Client: The target is a DinB-like domain-containing protein from Chloroflexota: MDFRDVTLQAIVDFSTQLDAALDGLTPEQWRWRPAPNANHIMWTVWHLTRIEDMWINWYLSDNGERWKTRGWAEKFGMPPDDRWGVGDTTEQVGSFPEVAAEIVAGYRADVLESVGPVIRALSEADLETTNPDRSPLPHPRPAPTFNWVLARIPVECSQHIGQVAYIRGLMPDQEGWRG

The starting design is this minibinder: SAFEAILEALIEQFAERVAELREAIREVAKSNDPEDRVRAFFLMSELQQLARYLAKFMAYREEQREEEEEEEEGG

The predicted pose of the binder on its target:
Amino acid sequence: MDFRDVTLQAIVDFSTQLDAALDGLTPEQWRWRPAPNANHIMWTVWHLTRIEDMWINWYLSDNGERWKTRGWAEKFGMPPDDRWGVGDTTEQVGSFPEVAAEIVAGYRADVLESVGPVIRALSEADLETTNPDRSPLPHPRPAPTFNWVLARIPVECSQHIGQVAYIRGLMPDQEGWRG
Amino acid sequence: SAFEAILEALIEQFAERVAELREAIREVAKSNDPEDRVRAFFLMSELQQLARYLAKFMAYREEQREEEEEEEEGG
């Protein structure tokens, strides 16, 4: 096991957990909100996937976000822009497009497929590298090292998967859902 | 080493998230709202999962340090 394997294994493990948390959801449940100002599972999964795509395909490599390069924005009915969901308003969450679960799964699968090749192409020297022209972090935060990003992606995965499970457990017919 | 560098970053970020979850759980524990009992359960479940990964990363770090010590002694 080398430095690339530990991060890659964590990302794959979390992707499997997310699959379980999404299994069997109806279209109504995908957009169900536990409160008027709350996120729903569709937005949360899109947001997580956009963040993974941005870090992997835009920051850590020159692939370009799959969102923009593989037609996923169009399939979601959304513009191919840099709205990753950070700072989205309650209204933006509520107006999020009704997207078929298979399209969401397809985008997730496409991004996940890119993770291995990108991480395995990194050298030990790359860990201290930054990419200032592509940092999503708001000024004045400095561009993060690739090492920081490789640790950040698994933490983001865990956080948003926890949010999906929480939302599901609040649904009337899913109370206490635990995977 | 590169392996040690990534493990330190993972340990640091997972430990920070564990601390955030403990604080969130502590706040929810003050509530009598039934929804907060469900929220507490999921926060505790996430905490347990993160703690397991944190322990795994710390074990890898210890294993790496032992390997480096053996190489220095053997070399």

Where does it sit?

Consultant: Its two helices lie across a mostly helical surface, from target Met1 and Val6, past Phe14 and Val155, to Tyr166 and the loop around Trp177. All structures and outcomes here are computed predictions, unverified by measurement.

Client: Binder Phe42, in the second helix, packs against target Ala165, Tyr166, Gly169 and Trp177. Before I order F42N, is it predicted to hurt binding?

Consultant: Yes, severely. The binder has no reliable placement. A small polar amide is probably a poor cover for this largely nonpolar patch.

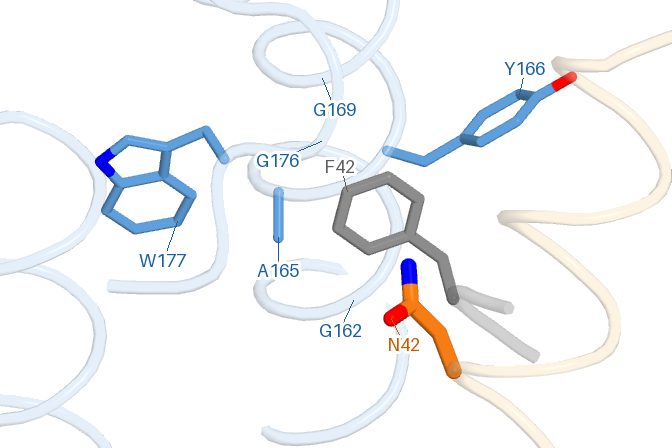
F42N overlaid on the earlier pose near target Tyr166 and Trp177, with the old side chain gray, the new orange and target residues blue. These views use one predicted model apiece and draw its polar contacts as dashes; the text counts only contacts that most of the models share.

Client: Binder Phe3, in the first helix, touches target Met1, Asp2, Phe3 and Val6, while binder Val38, in the second, touches Leu170. True or false: F3Q/V38L would outperform the starting design in predicted binding.

Consultant: False, it would underperform. Gln3 hydrogen-bonds to the backbone of target Phe3, and Leu38 only grazes Leu170. Lost packing may outweigh the new bond, but either substitution could be responsible.

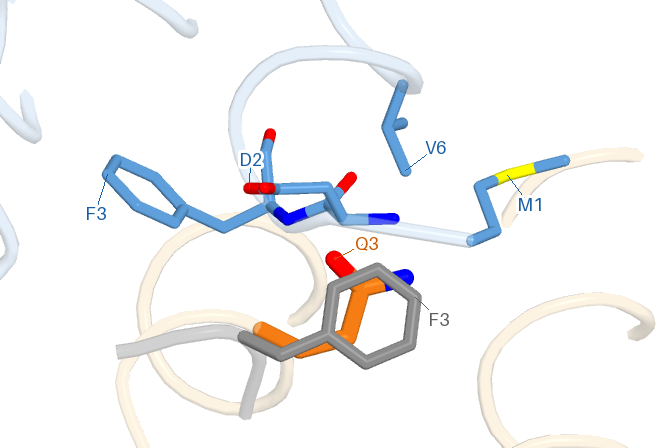
F3Q beside target Met1, Asp2, Phe3 and Val6.

Client: Binder Phe14 rests on target Phe14, Pro154 and Val155, and binder Phe41 on Arg178. Claim: F14K/F41W is predicted to bind better. Agree or disagree?

Consultant: Disagree; far worse, with no dependable pose. Burying lysine's charge among nonpolar residues is probably costly, though Trp41 may contribute.

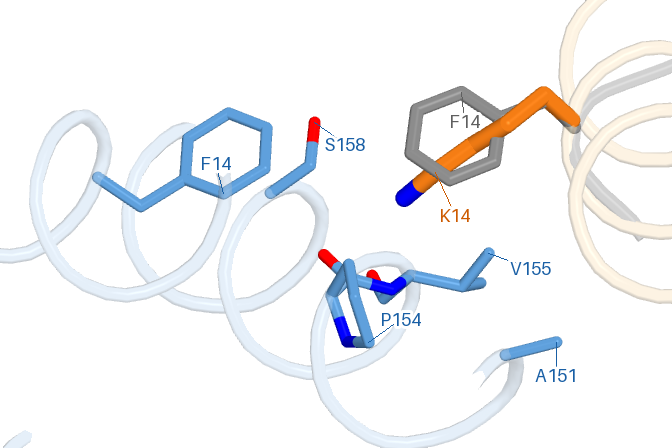
F14K overlaid on the earlier pose near target Phe14, Pro154 and Val155.

Client: F14W/F41Y keeps both positions aromatic. Is that favourable for predicted binding?

Consultant: No, strongly unfavourable, and the pose is again uncertain. Aromatic character alone seems insufficient. Tryptophan may be too bulky, but this step cannot separate it from Tyr41.

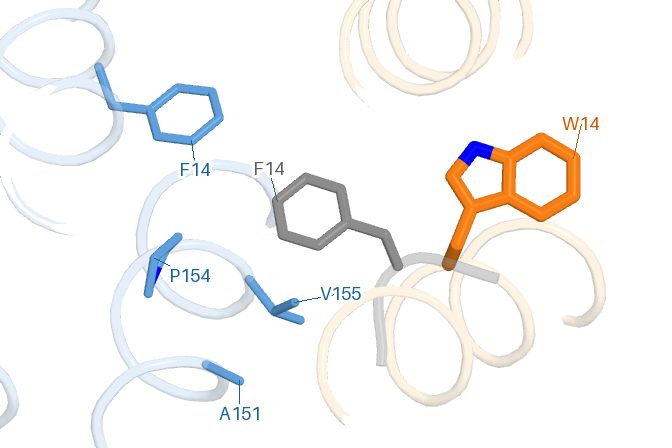
F14W overlaid on the earlier pose near target Phe14, Ala151 and Val155.

Client: Binder Gln49 hydrogen-bonds to target Gln17. Should I expect Q49N to hurt binding?

Consultant: No, it is predicted to help, and becomes the current lead. Asn49 keeps the bond, and binder Val38 gains contact with target Tyr166. The shorter amide may make the same bond while giving up less flexibility.

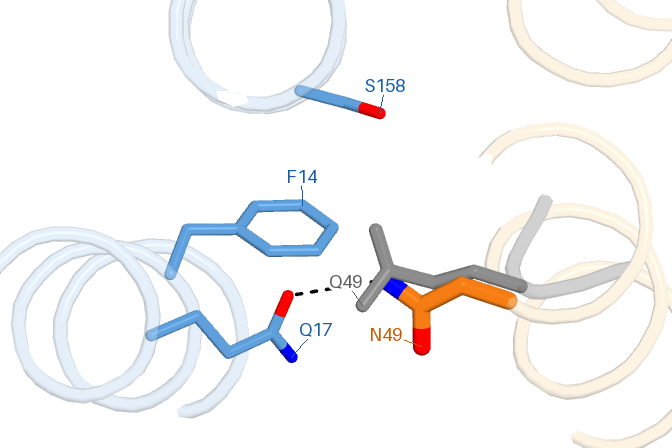
Q49N near target Phe14, Gln17 and Ser158.

Client: Binder Leu10 packs against target Val6 and Ala151. Binder Tyr53 hydrogen-bonds to Asp13 and touches target Phe14. True or false: L10I/Y53W would beat the current lead in predicted binding.

Consultant: False, it would fall far behind. Ile10 loses Val6, Trp53 touches Asp13 and Phe14 without the hydrogen bond, and the first helix loses its backbone bonds to target Asn147. The altered shapes may unseat the binder, though neither is isolated.

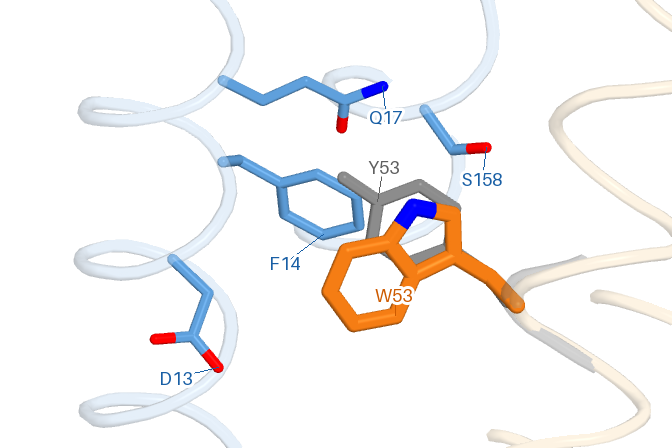
Y53W near target Asp13, Phe14 and Gln17, with the old binder overlaid on the new pose.

Client: Binder Glu46 hydrogen-bonds to target Ser158. Claim: E46Q improves predicted binding. Agree?

Consultant: Disagree; it is worse. Gln46 bonds to target Gln159 and Gln163 instead, while binder Ile6 loses its backbone bond to Asn147. The new partners may draw the binder out of position.

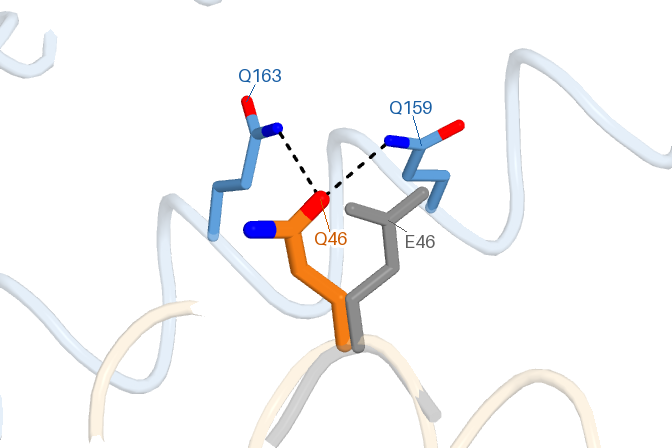
E46Q near target Gln159 and Gln163, with the old binder overlaid on the new pose.

Client: Binder Phe42 still covers the Tyr166 patch, and binder Arg52 only brushes target Gln17. Is F42L/R52Q expected to favour binding?

Consultant: Yes, and it becomes the current lead, retaining Asn49. Leu42 packs against target Tyr166, Gly169, Leu170 and Gly176, while Gln52 makes no lasting contact. Binder Val38 shifts to Glu175, and Tyr53 loses its Asp13 bond. Leucine plausibly fits the patch better while staying hydrophobic, but removing arginine's charge could also matter.

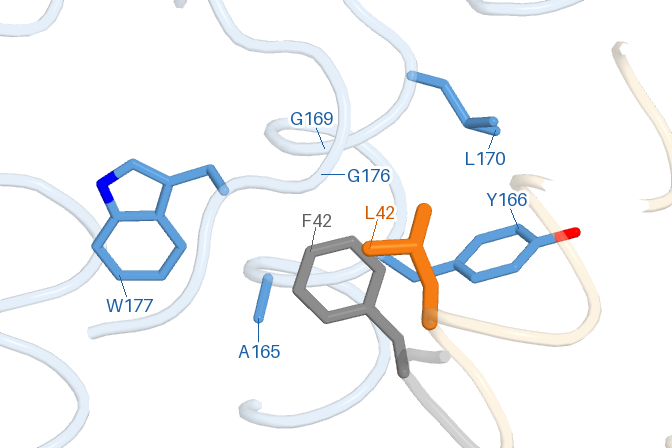
F42L among target Tyr166, Gly169, Leu170 and Gly176.

Client: Binder Phe14 still sits on target Phe14, Pro154 and Val155, and Glu46 now lies against Gly162. Before I order F14L/E46Q, is it predicted to hurt binding?

Consultant: Yes, badly, and no trustworthy pose emerges. Leucine may underfill the ring's space, but E46Q is already unfavourable alone.

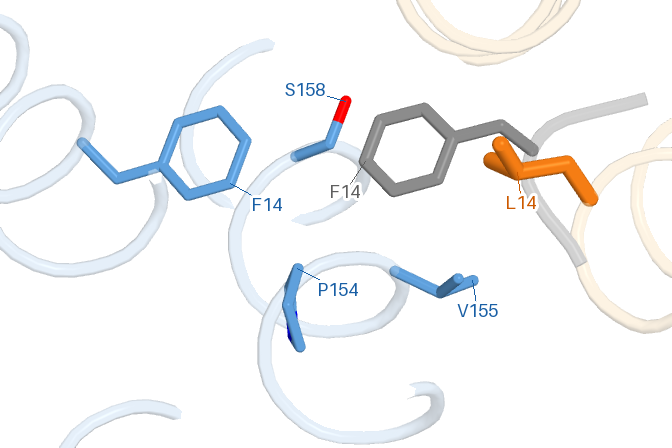
F14L near target Phe14, Pro154 and Val155.

Client: Binder Val38 touches target Glu175, and Leu42 covers the Tyr166 patch. True or false: V38S/L42N would outperform the current lead in predicted binding.

Consultant: False, by a wide margin. Both leave their partners, Ser38 skimming target Ala35, Asn37 and Ala38, and Asn42 skimming Ala38, Asn39 and Gln163. With less nonpolar surface, this end apparently slips.

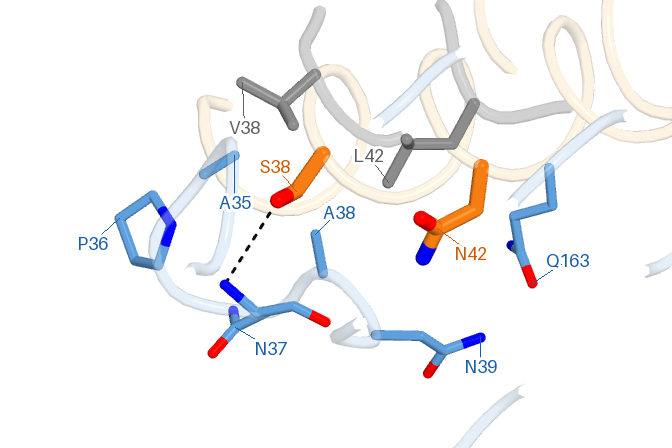
V38S/L42N near target Asn37, Ala38 and Gln163, with the old binder overlaid on the new pose.

Client: Binder Phe3 packs against the target's N-terminus, with Leu42 on its patch at the opposite end. Claim: F3L/L42N is the better predicted binder. Agree?

Consultant: Disagree; it is much worse. Leu3 makes only faint contact, and Asn42 keeps just Tyr166. That fits the earlier trouble with asparagine there, leaving Leu3's share unclear.

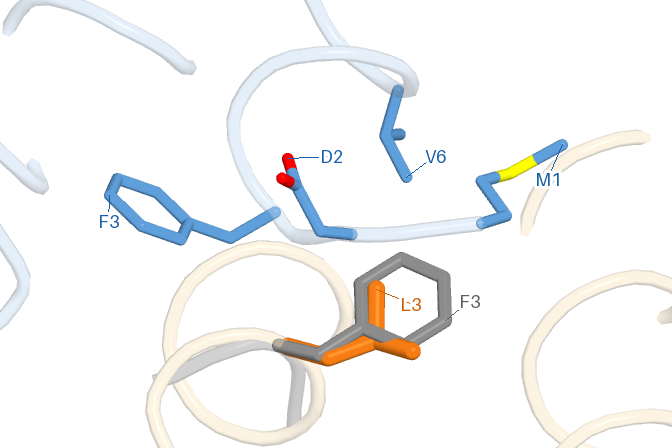
F3L beside target Met1, Asp2, Phe3 and Val6.

Client: Is V38S alone, replacing the valine against target Glu175, favourable for predicted binding?

Consultant: No, very unfavourable. Ser38 hardly reaches target Tyr166, and binder Phe41 loses Gly176. Valine's branched, nonpolar side chain probably helps seat this end.

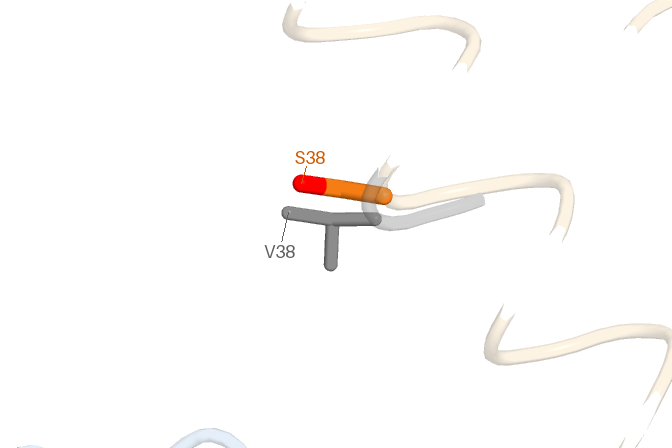
V38S, with the old binder overlaid on the new pose and no target residue close enough to draw.

Client: In the current lead, binder Glu46 rests on target Gly162. Should I expect E46Q alone to hurt binding here?

Consultant: Yes, the predicted loss is large. Gln46 bonds to target Gln159 and packs against Gln163, while binder Leu10 loses Val6 and binder Phe14 loses target Phe14. Again, new polar contacts seem to cost packing elsewhere.

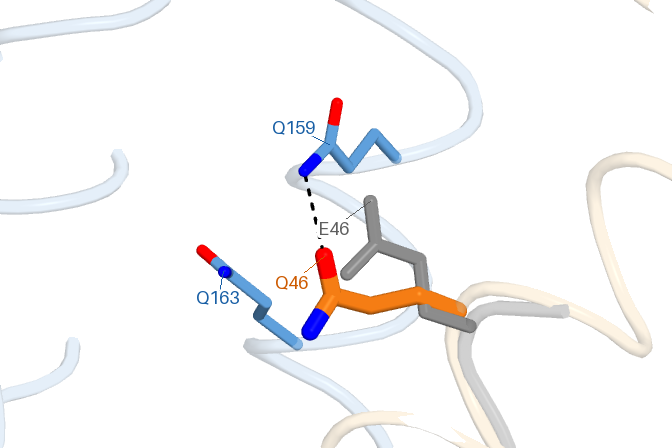
E46Q beside target Gln159 and Gln163, with the old binder overlaid on the new pose.

Client: Binder Glu69, late in the second helix, has no stable target contact. True or false: E69A would beat the current lead in predicted binding.

Consultant: False, it would do far worse. Ala69 makes no lasting contact either. Some distant first-helix packing disappears and Tyr53 regains its Asp13 bond, but the contacts do not explain the size of the loss.

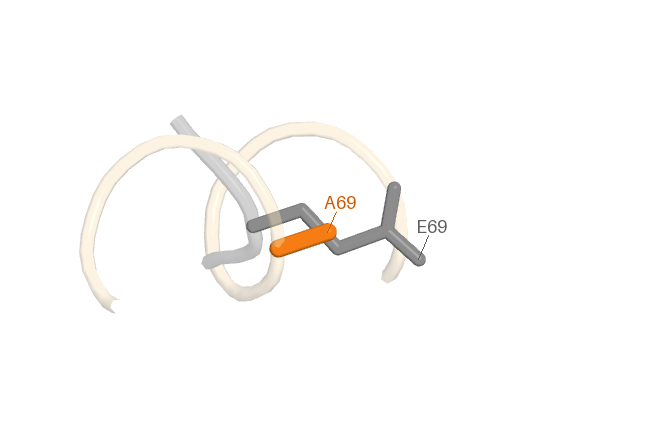
E69A, with the old binder overlaid on the new pose and no target residue close enough to draw.

Client: Binder Leu10 touches target Val6, Ala151 and Pro154, beside binder Phe14 on its nonpolar patch. Claim: L10I/F14L improves predicted binding. Agree?

Consultant: Disagree; it is far worse. Ile10 again loses Val6, and Leu14 retains only Val155. Both stay hydrophobic, so shape and reach probably matter, though their effects are entangled.

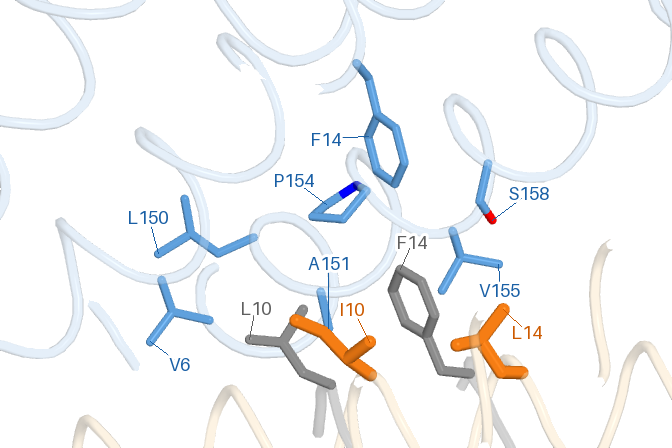
L10I/F14L near target Val6, Phe14, Pro154 and Val155.

Client: Which design is best overall?

Consultant: The one carrying F42L/Q49N/R52Q, which has a confidently modelled interface and is predicted to bind far better than the start: SAFEAILEALIEQFAERVAELREAIREVAKSNDPEDRVRAFLLMSELQNLAQYLAKFMAYREEQREEEEEEEEGG

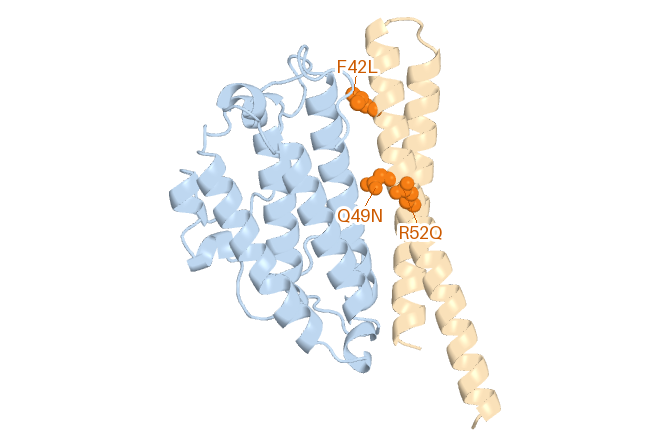
The final complex, with the target pale blue, the binder pale orange and the changed side chains as orange spheres.

Client: So what does this target want?

Consultant: The predictions favour well-fitted hydrophobic packing along the site. On the binder's first helix, that means Phe3 at the target's N-terminus, Leu10 between Val6 and Pro154, and Phe14 against target Phe14 and Val155, although these are only ever changed alongside other positions. Binder Ala5 and Ile6 add backbone bonds to target Asn147.

On the second helix, they favour valine at 38, a nonpolar residue at 42 against target Tyr166, glutamate at 46, and a short amide at 49 for target Gln17. Leu42 is supported together with Gln52, while Phe41 and Tyr53 are best retained on evidence from paired substitutions. The predictions argue against small polar residues at 38 or 42, glutamine at 46, and assuming that a residue away from the interface, such as Glu69, is free to change.